Antibody variants against the MSMEG_0570 family nitrogen starvation response protein

This site asks an antibody to cover aromatic rings and cysteines while also satisfying serine hydroxyls, backbone groups and charges of both signs. The target is the MSMEG_0570 family nitrogen starvation response protein from Gammaproteobacteria, and the binder is an Fv. All structures and binding changes here are computed, and none is confirmed by measurement.

Target sequence: MPSVNFTVKWPNGEQIQYYSPSTVIYKYLSMGQCYPSTQFLHQVENGLYAASERIRACYGFACSSAMDNLAMIKHQARLFELSPEDQITVIEMTNK

Starting Fv: VH: QITLKESGPTLVKPTQTLTLTCTVSGFSPPRPIDHWIRQPPGKALEWLGVIFYNDDKGYNAAFMSRLTITKDNSKNQVVLTMNNMDPVDTATYYCAREVDFKAYLEYWGQGTLVTVSS VL: DIQMTQSPSSLSASVGDRVTITCKASQDIENYLAWYQQKPGKAPKLLIYDATSRATGVPDRFSGSGYGTDFTFTISSLQPEDIATYFCQQSYISPWTFGQGTKLEIK

A model of the two together, with the target as the first chain:
Amino acid sequence: MPSVNFTVKWPNGEQIQYYSPSTVIYKYLSMGQCYPSTQFLHQVENGLYAASERIRACYGFACSSAMDNLAMIKHQARLFELSPEDQITVIEMTNK
Amino acid sequence: QITLKESGPTLVKPTQTLTLTCTVSGFSPPRPIDHWIRQPPGKALEWLGVIFYNDDKGYNAAFMSRLTITKDNSKNQVVLTMNNMDPVDTATYYCAREVDFKAYLEYWGQGTLVTVSS
Amino acid sequence: DIQMTQSPSSLSASVGDRVTITCKASQDIENYLAWYQQKPGKAPKLLIYDATSRATGVPDRFSGSGYGTDFTFTISSLQPEDIATYFCQQSYISPWTFGQGTKLEIK
Repeated sequence: MPSVNFTVKWPNGEQIQYYSPSTVIYKYLSMGQCYPSTQFLHQVENGLYAASERIRACYGFACSSAMDNLAMIKHQARLFELSPEDQITVIEMTNK
Repeated sequence: QITLKESGPTLVKPTQTLTLTCTVSGFSPPRPIDHWIRQPPGKALEWLGVIFYNDDKGYNAAFMSRLTITKDNSKNQVVLTMNNMDPVDTATYYCAREVDFKAYLEYWGQGTLVTVSS
Repeated sequence: DIQMTQSPSSLSASVGDRVTITCKASQDIENYLAWYQQKPGKAPKLLIYDATSRATGVPDRFSGSGYGTDFTFTISSLQPEDIATYFCQQSYISPWTFGQGTKLEIK
């Protein structure tokens, strides 16, 4: 259950690294995959909720780490004023 | 090289509050997760609780009502506070470090024996 | 809570012998199982994580196997420095729980 760093290339070319506290994120995101923005936001949200749930079982409390990363991703999407068809690419995923 | 060392009193009286400090030195990994574990003489280890690098905390429900774990990142210290000590709480207390949600205890302190008696 | 039961509680073996210790979880813990060595008066030392993986610097004679509820720890050729208590630990569900330990002595 190690953490996973994943790097997102936003439509303006900016590359930002986020992380999931659980490898469960691999069920929701694929390295090298390009997504429409609405699909990416749905999948990353589901993936980080699943990671938070696994951490809760393991340690006995809800993980703020996963939710903090989700909040950062959502904030970034709002700042860029994305349209539904804008493309977001997961350019790197590495276990830590 | 990461080194953990427990410090604090070795003798406490029943009803007193125990405070133990774990001082961490050496290389600091990116997401340290620190645990407290105790071992009563001749018995199995008991997990007490955990504190995360971001101050999230989890406690064993058996101890939750009298247990607090805090940390001071400026001093590289993790602190265990346990209220209302009883002779059955006599044990060797360990701090241990987990890295990056790996879910195993890679680094351990040497432990400190705490005796609770009149 | 998940109960971890080790067998045997103690054993005595000769240098060069193959030693096997088992650990049973009261419910499925997948591979969230670690093995530790604890020498008298010392802190535990991690040997095996994720049920089967050796920690850094741990000799090849130490190995682990299993998944789910039944786990095995093996020392392929016992050495004099292996005198210790060995115990398993689950980290699948809070609270984390430990086996009662197996005391290993050398004849």

Numbering runs sequentially along each chain, without an antibody scheme. Binder residues are marked VH or VL. The parent sequence is the best design so far, and each variant is made from it and compared with it.

The VH G58L swap in CDR-H2 sharply decreases predicted affinity. The glycine only grazes target Y59 and F61. With leucine the complex cannot be modelled reliably, so a lack of room is only a possible explanation.

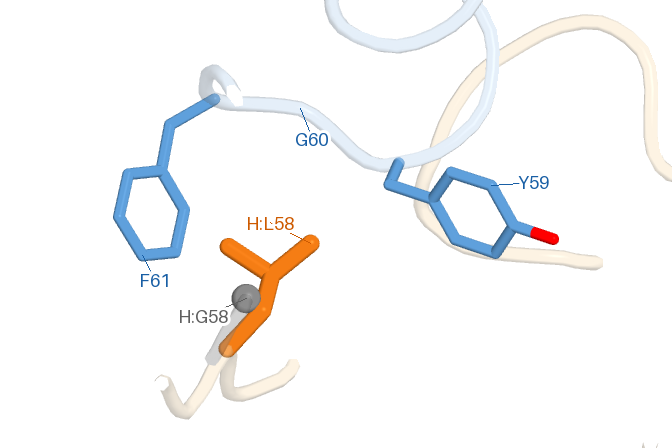
VH G58L near target Y59, G60 and F61, with the old side chain gray, the new one orange and target residues blue. Dashes in these pictures mark polar contacts in a single prediction; the text follows the consensus of the predictions, so the two can differ.

Against the parent sequence, VH F52L/N54Y/D56I keeps predicted affinity near baseline. These CDR-H2 positions give up hydrogen bonds to target S64 and packing against Y59, but still cover F61. New bonds from VH R31 and D100 to target Y19 may compensate. The swaps are not kept.

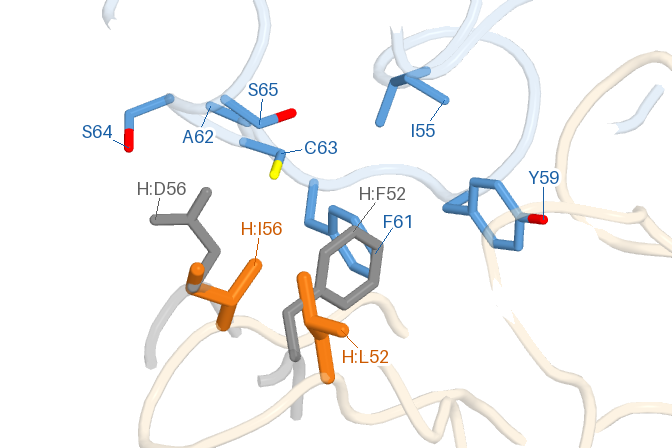
VH F52L/D56I with target Y59, F61, S64 and their neighbors.

VL Y92W makes modelled binding little different and is set aside. Either ring in CDR-L3 lies against target R54, and the hydrogen bond to that arginine comes from the binder's backbone, which both residues supply.

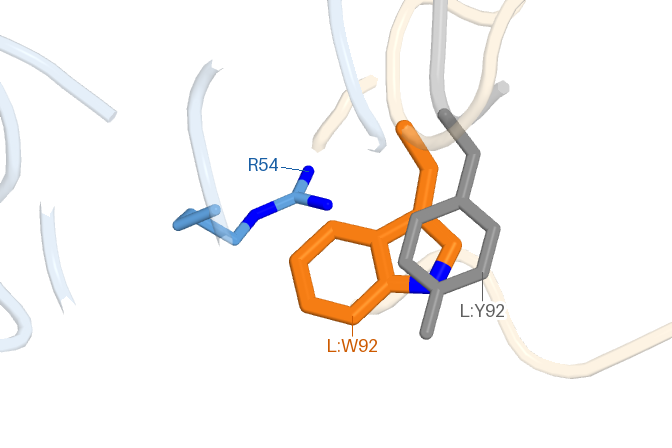
VL Y92W beside target R54.

VH K102R is predicted to favor binding and enters the parent sequence. This CDR-H3 lysine brushes target P2 and K96, and arginine adds only a glancing contact with M1. Nearby VH D100 gains a backbone hydrogen bond to target S3, so the benefit may come indirectly, from a better seated loop.

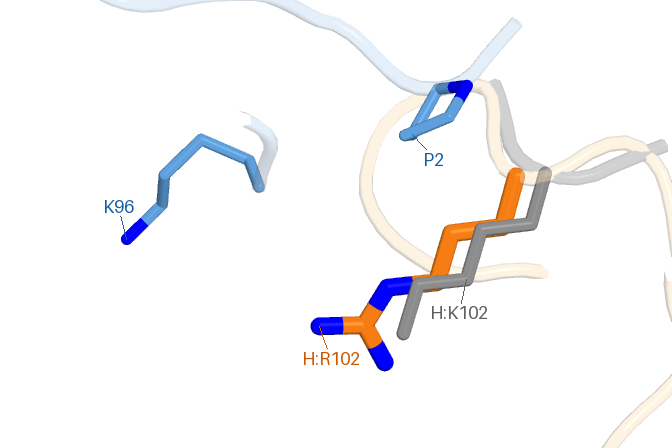
VH K102R near target P2 and K96.

Also in CDR-H3, VH F101M decreases computed affinity. Phenylalanine nestles among target P21, I55, Y59 and C63, whereas methionine holds only P21, and VH F52 loses target C63 as well. A broad, rigid ring probably fills this hydrophobic patch better than a flexible chain.

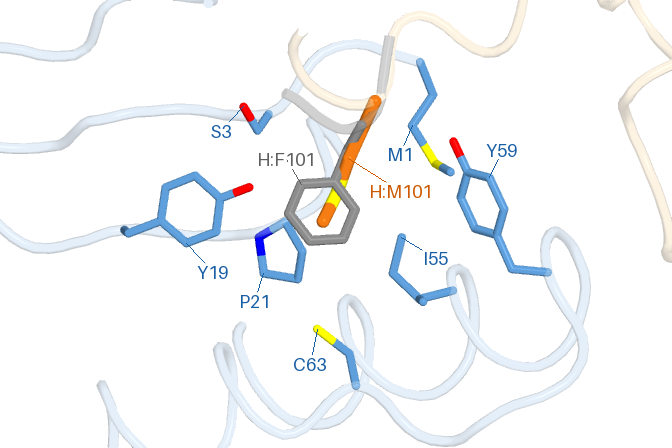
VH F101M among target residues including P21, I55, Y59 and C63.

Relative to the parent sequence, VH P32Y/F52Y/E98D raises predicted affinity, and all three swaps carry forward. VH Y52 keeps target F61 and C63, leaves Y59, and hydrogen-bonds to Y19 and S65. The shorter acid at VH 98 still bonds to target Y59, while VH 32 has no lasting contact before or after. VH I33, V50 and F101 add packing on target Y59 or F61. The new hydroxyl at VH 52 plausibly helps, but no swap is tested alone.

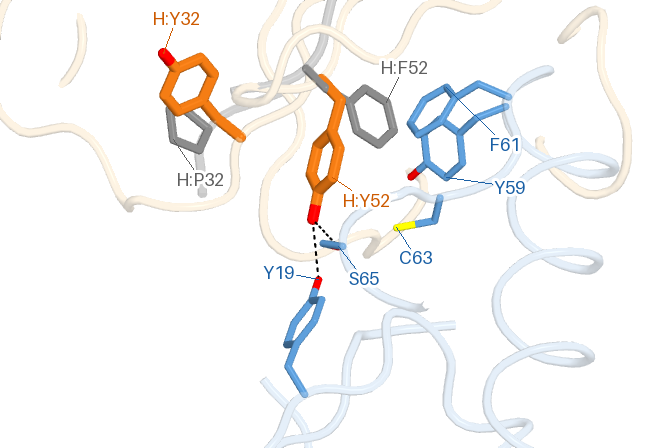
VH P32Y/F52Y with target Y19, Y59, F61, C63 and S65.

VH R31F/D56F/D100A makes predicted binding much weaker. VH 31 loses target Y19. VH F56 spreads over target F61 through S64 but cannot make the aspartate's hydrogen bonds, and VH Y52 loses its bonds too. VH A100 retains the contacts of its predecessor, which suggests that the damage lies elsewhere.

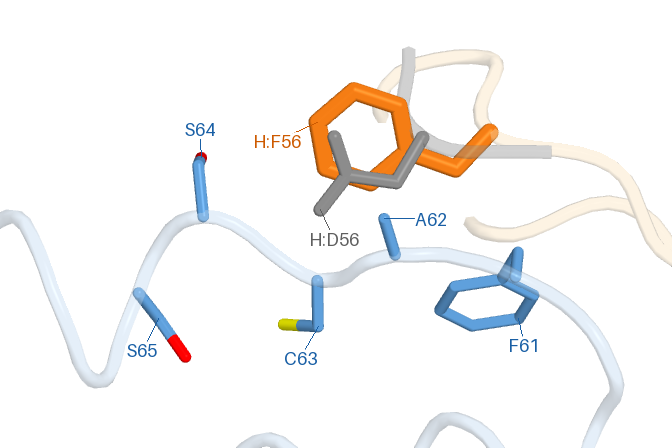
VH D56F along target F61 through S65.

VH R31V with VL Y32W/W96V is strongly unfavorable for modelled binding. VH V31 still meets target Y19, and VL 32 shifts from target M1 to R54 and C58. Valine at VL 96 loses the indole's hydrogen bond to the target C58 backbone and its packing on C58 and Y59. That is a likely cost, although VH D100 also loses its bonds to target S3.

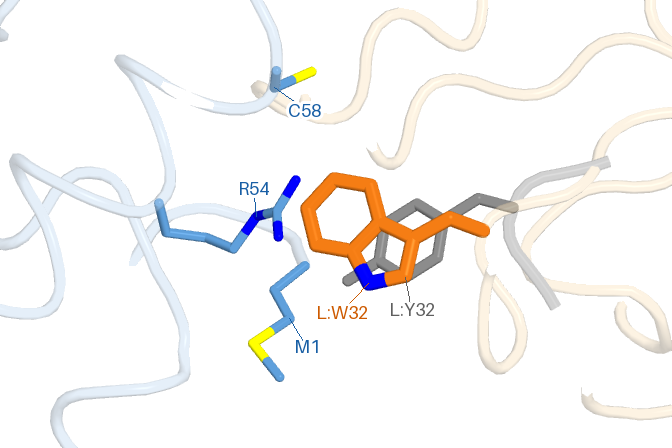
VL Y32W with target M1, R54 and C58.

Combining VH Y52N/G58R with VL S94G decreases expected affinity. VH N52 retains only target F61. VL G94 keeps its backbone bonds but loses target Y59, while VH R58 settles against target Y59 and G60. VH D56 also stops bonding to target S64. The new contacts apparently fail to repay the losses, though the cost cannot be assigned to one swap.

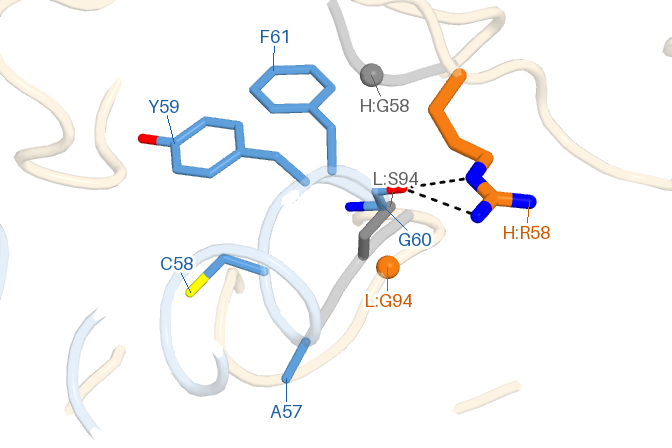
VH G58R and VL S94G with target A57 through F61.

With the parent sequence as baseline, VH N54R raises computed affinity and is adopted. Arginine preserves the hydrogen bond to target S64, reaches across S65 and forms a salt bridge with D68. Both its length and its charge seem suited to this polar helix.

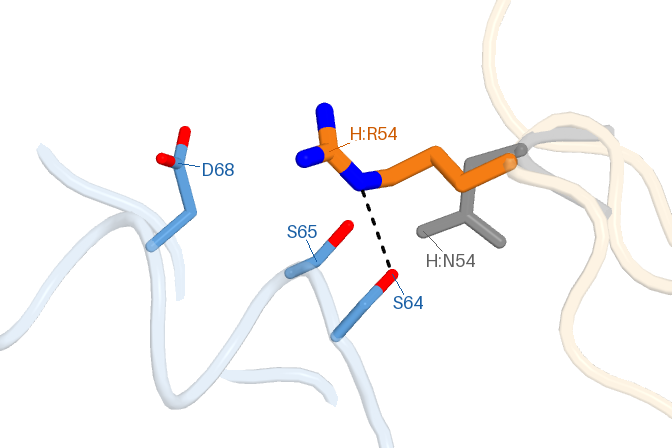
VH N54R beside target S64, S65 and D68.

VH D100N makes predicted binding essentially no different, so aspartate stays. Both residues bond to target S3 through their backbone and rest against K96. The negative charge appears dispensable despite the neighboring lysine.

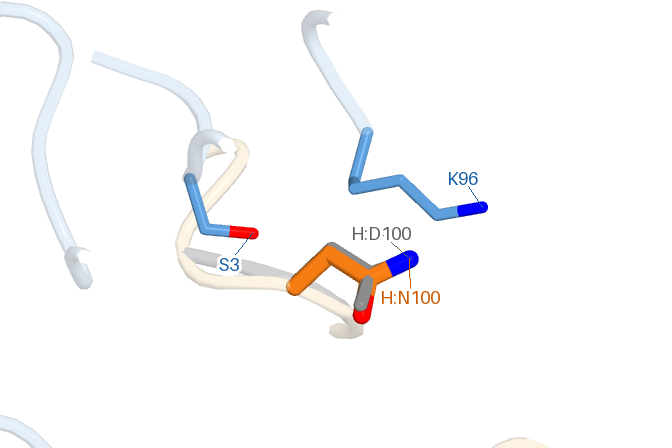
VH D100N with target S3 and K96.

VH R54Y is roughly neutral for modelled binding, and arginine remains. Tyrosine only skims target S64 and S65, giving up the hydrogen bond and the salt bridge. The contacts do not explain this tolerance, which cautions against crediting arginine's gain to the bridge alone.

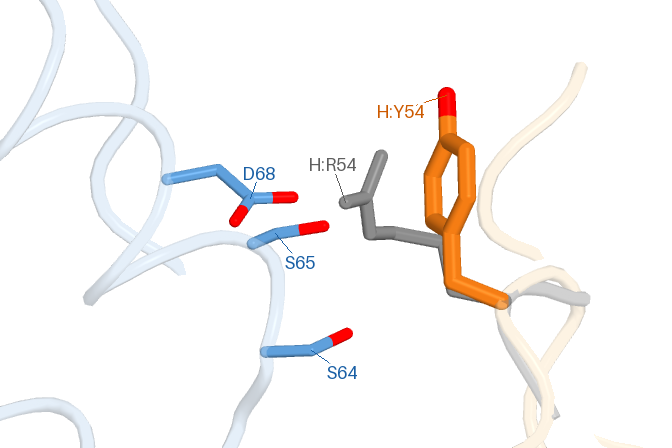
VH R54Y near target S64, S65 and D68.

The VH K57T/G58T/D100E variant greatly decreases predicted affinity. VH 57 loses only faint contacts, VH T58 bonds to the backbone of target Y59 and G60, and VH E100 adds contact with target S3. However, VH V50 loses packing on target Y59, and VH Y52 on target C63 and S65. A side chain at VH 58 may displace the rest of CDR-H2, which would fit the leucine and arginine variants too.

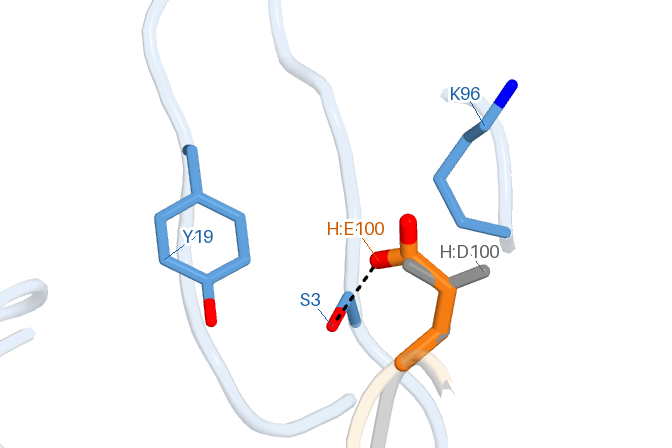
VH D100E with target S3, Y19 and K96.

Compared with the parent sequence, VH R54D lowers computed affinity steeply. The bond to target S64 survives, but the salt bridge goes and VH Y52 loses its hold on target S65. Since uncharged tyrosine is tolerated here, repulsion from target D68 is a likelier cause than the missing bridge.

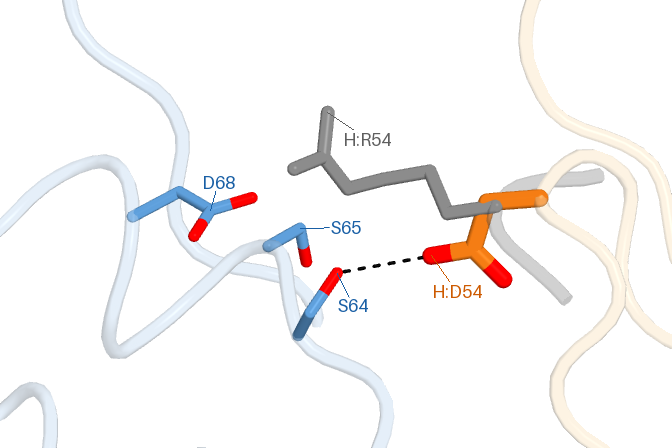
VH R54D beside target S64, S65 and D68.

VL I93V leaves expected binding about the same and is not retained. The smaller CDR-L3 side chain packs against target A57, which isoleucine only brushes. VH R54 loses its salt bridge to target D68, again without evident cost.

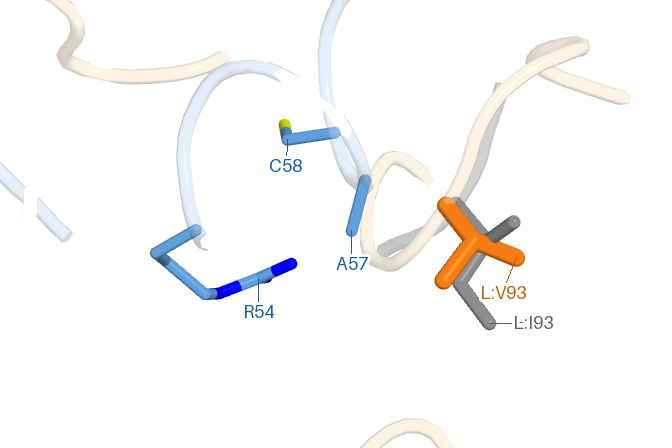
VL I93V near target R54, A57 and C58.

VL Y32D is predicted to be about neutral for binding, and tyrosine stays. This CDR-L1 position exchanges packing and a hydrogen bond with target M1 for a salt bridge to target R54, apparently an even trade.

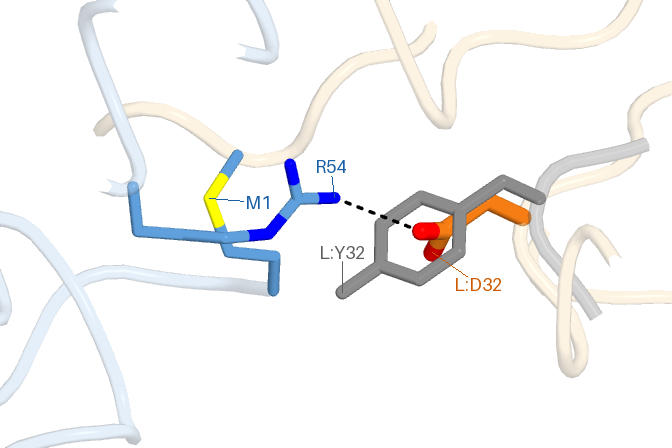
VL Y32D with target M1 and R54.

The best design carries VH P32Y/F52Y/N54R/E98D/K102R with VL unchanged, and is predicted to bind far better than the starting Fv, with a confidently modelled interface.

Final Fv: VH: QITLKESGPTLVKPTQTLTLTCTVSGFSPPRYIDHWIRQPPGKALEWLGVIYYRDDKGYNAAFMSRLTITKDNSKNQVVLTMNNMDPVDTATYYCARDVDFRAYLEYWGQGTLVTVSS VL: DIQMTQSPSSLSASVGDRVTITCKASQDIENYLAWYQQKPGKAPKLLIYDATSRATGVPDRFSGSGYGTDFTFTISSLQPEDIATYFCQQSYISPWTFGQGTKLEIK

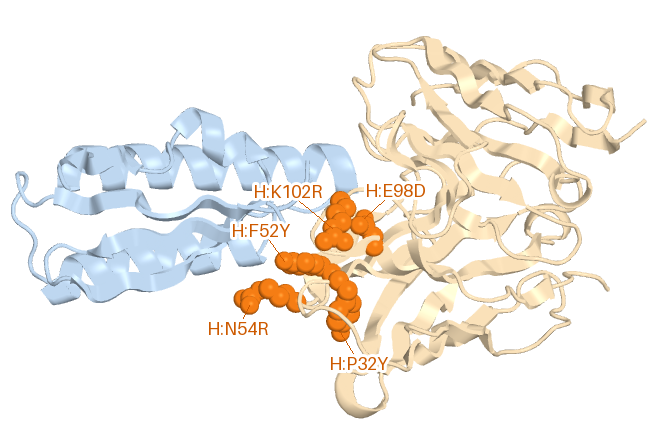
The final complex, with the target pale blue, the binder pale orange and side chains that differ from the start as orange spheres.

The predictions favor a binder that surrounds target Y59 and F61 with rings and hydrogen-bonds to the adjoining backbone and serines. Phenylalanine at VH 101 has direct support over methionine. Tyrosine at VH 52, aspartate at VH 98 and tryptophan at VL 96 also carry the interface, though their evidence comes from combined swaps. At the edges, arginine is favored at VH 102 and at VH 54, where tyrosine does about as well.

VH 100 and VL 92 hydrogen-bond through their backbones and accept similar side chains. The predictions argue against an acid at VH 54, facing target D68, and against replacing the glycine at VH 58, even where a larger residue makes new contacts of its own.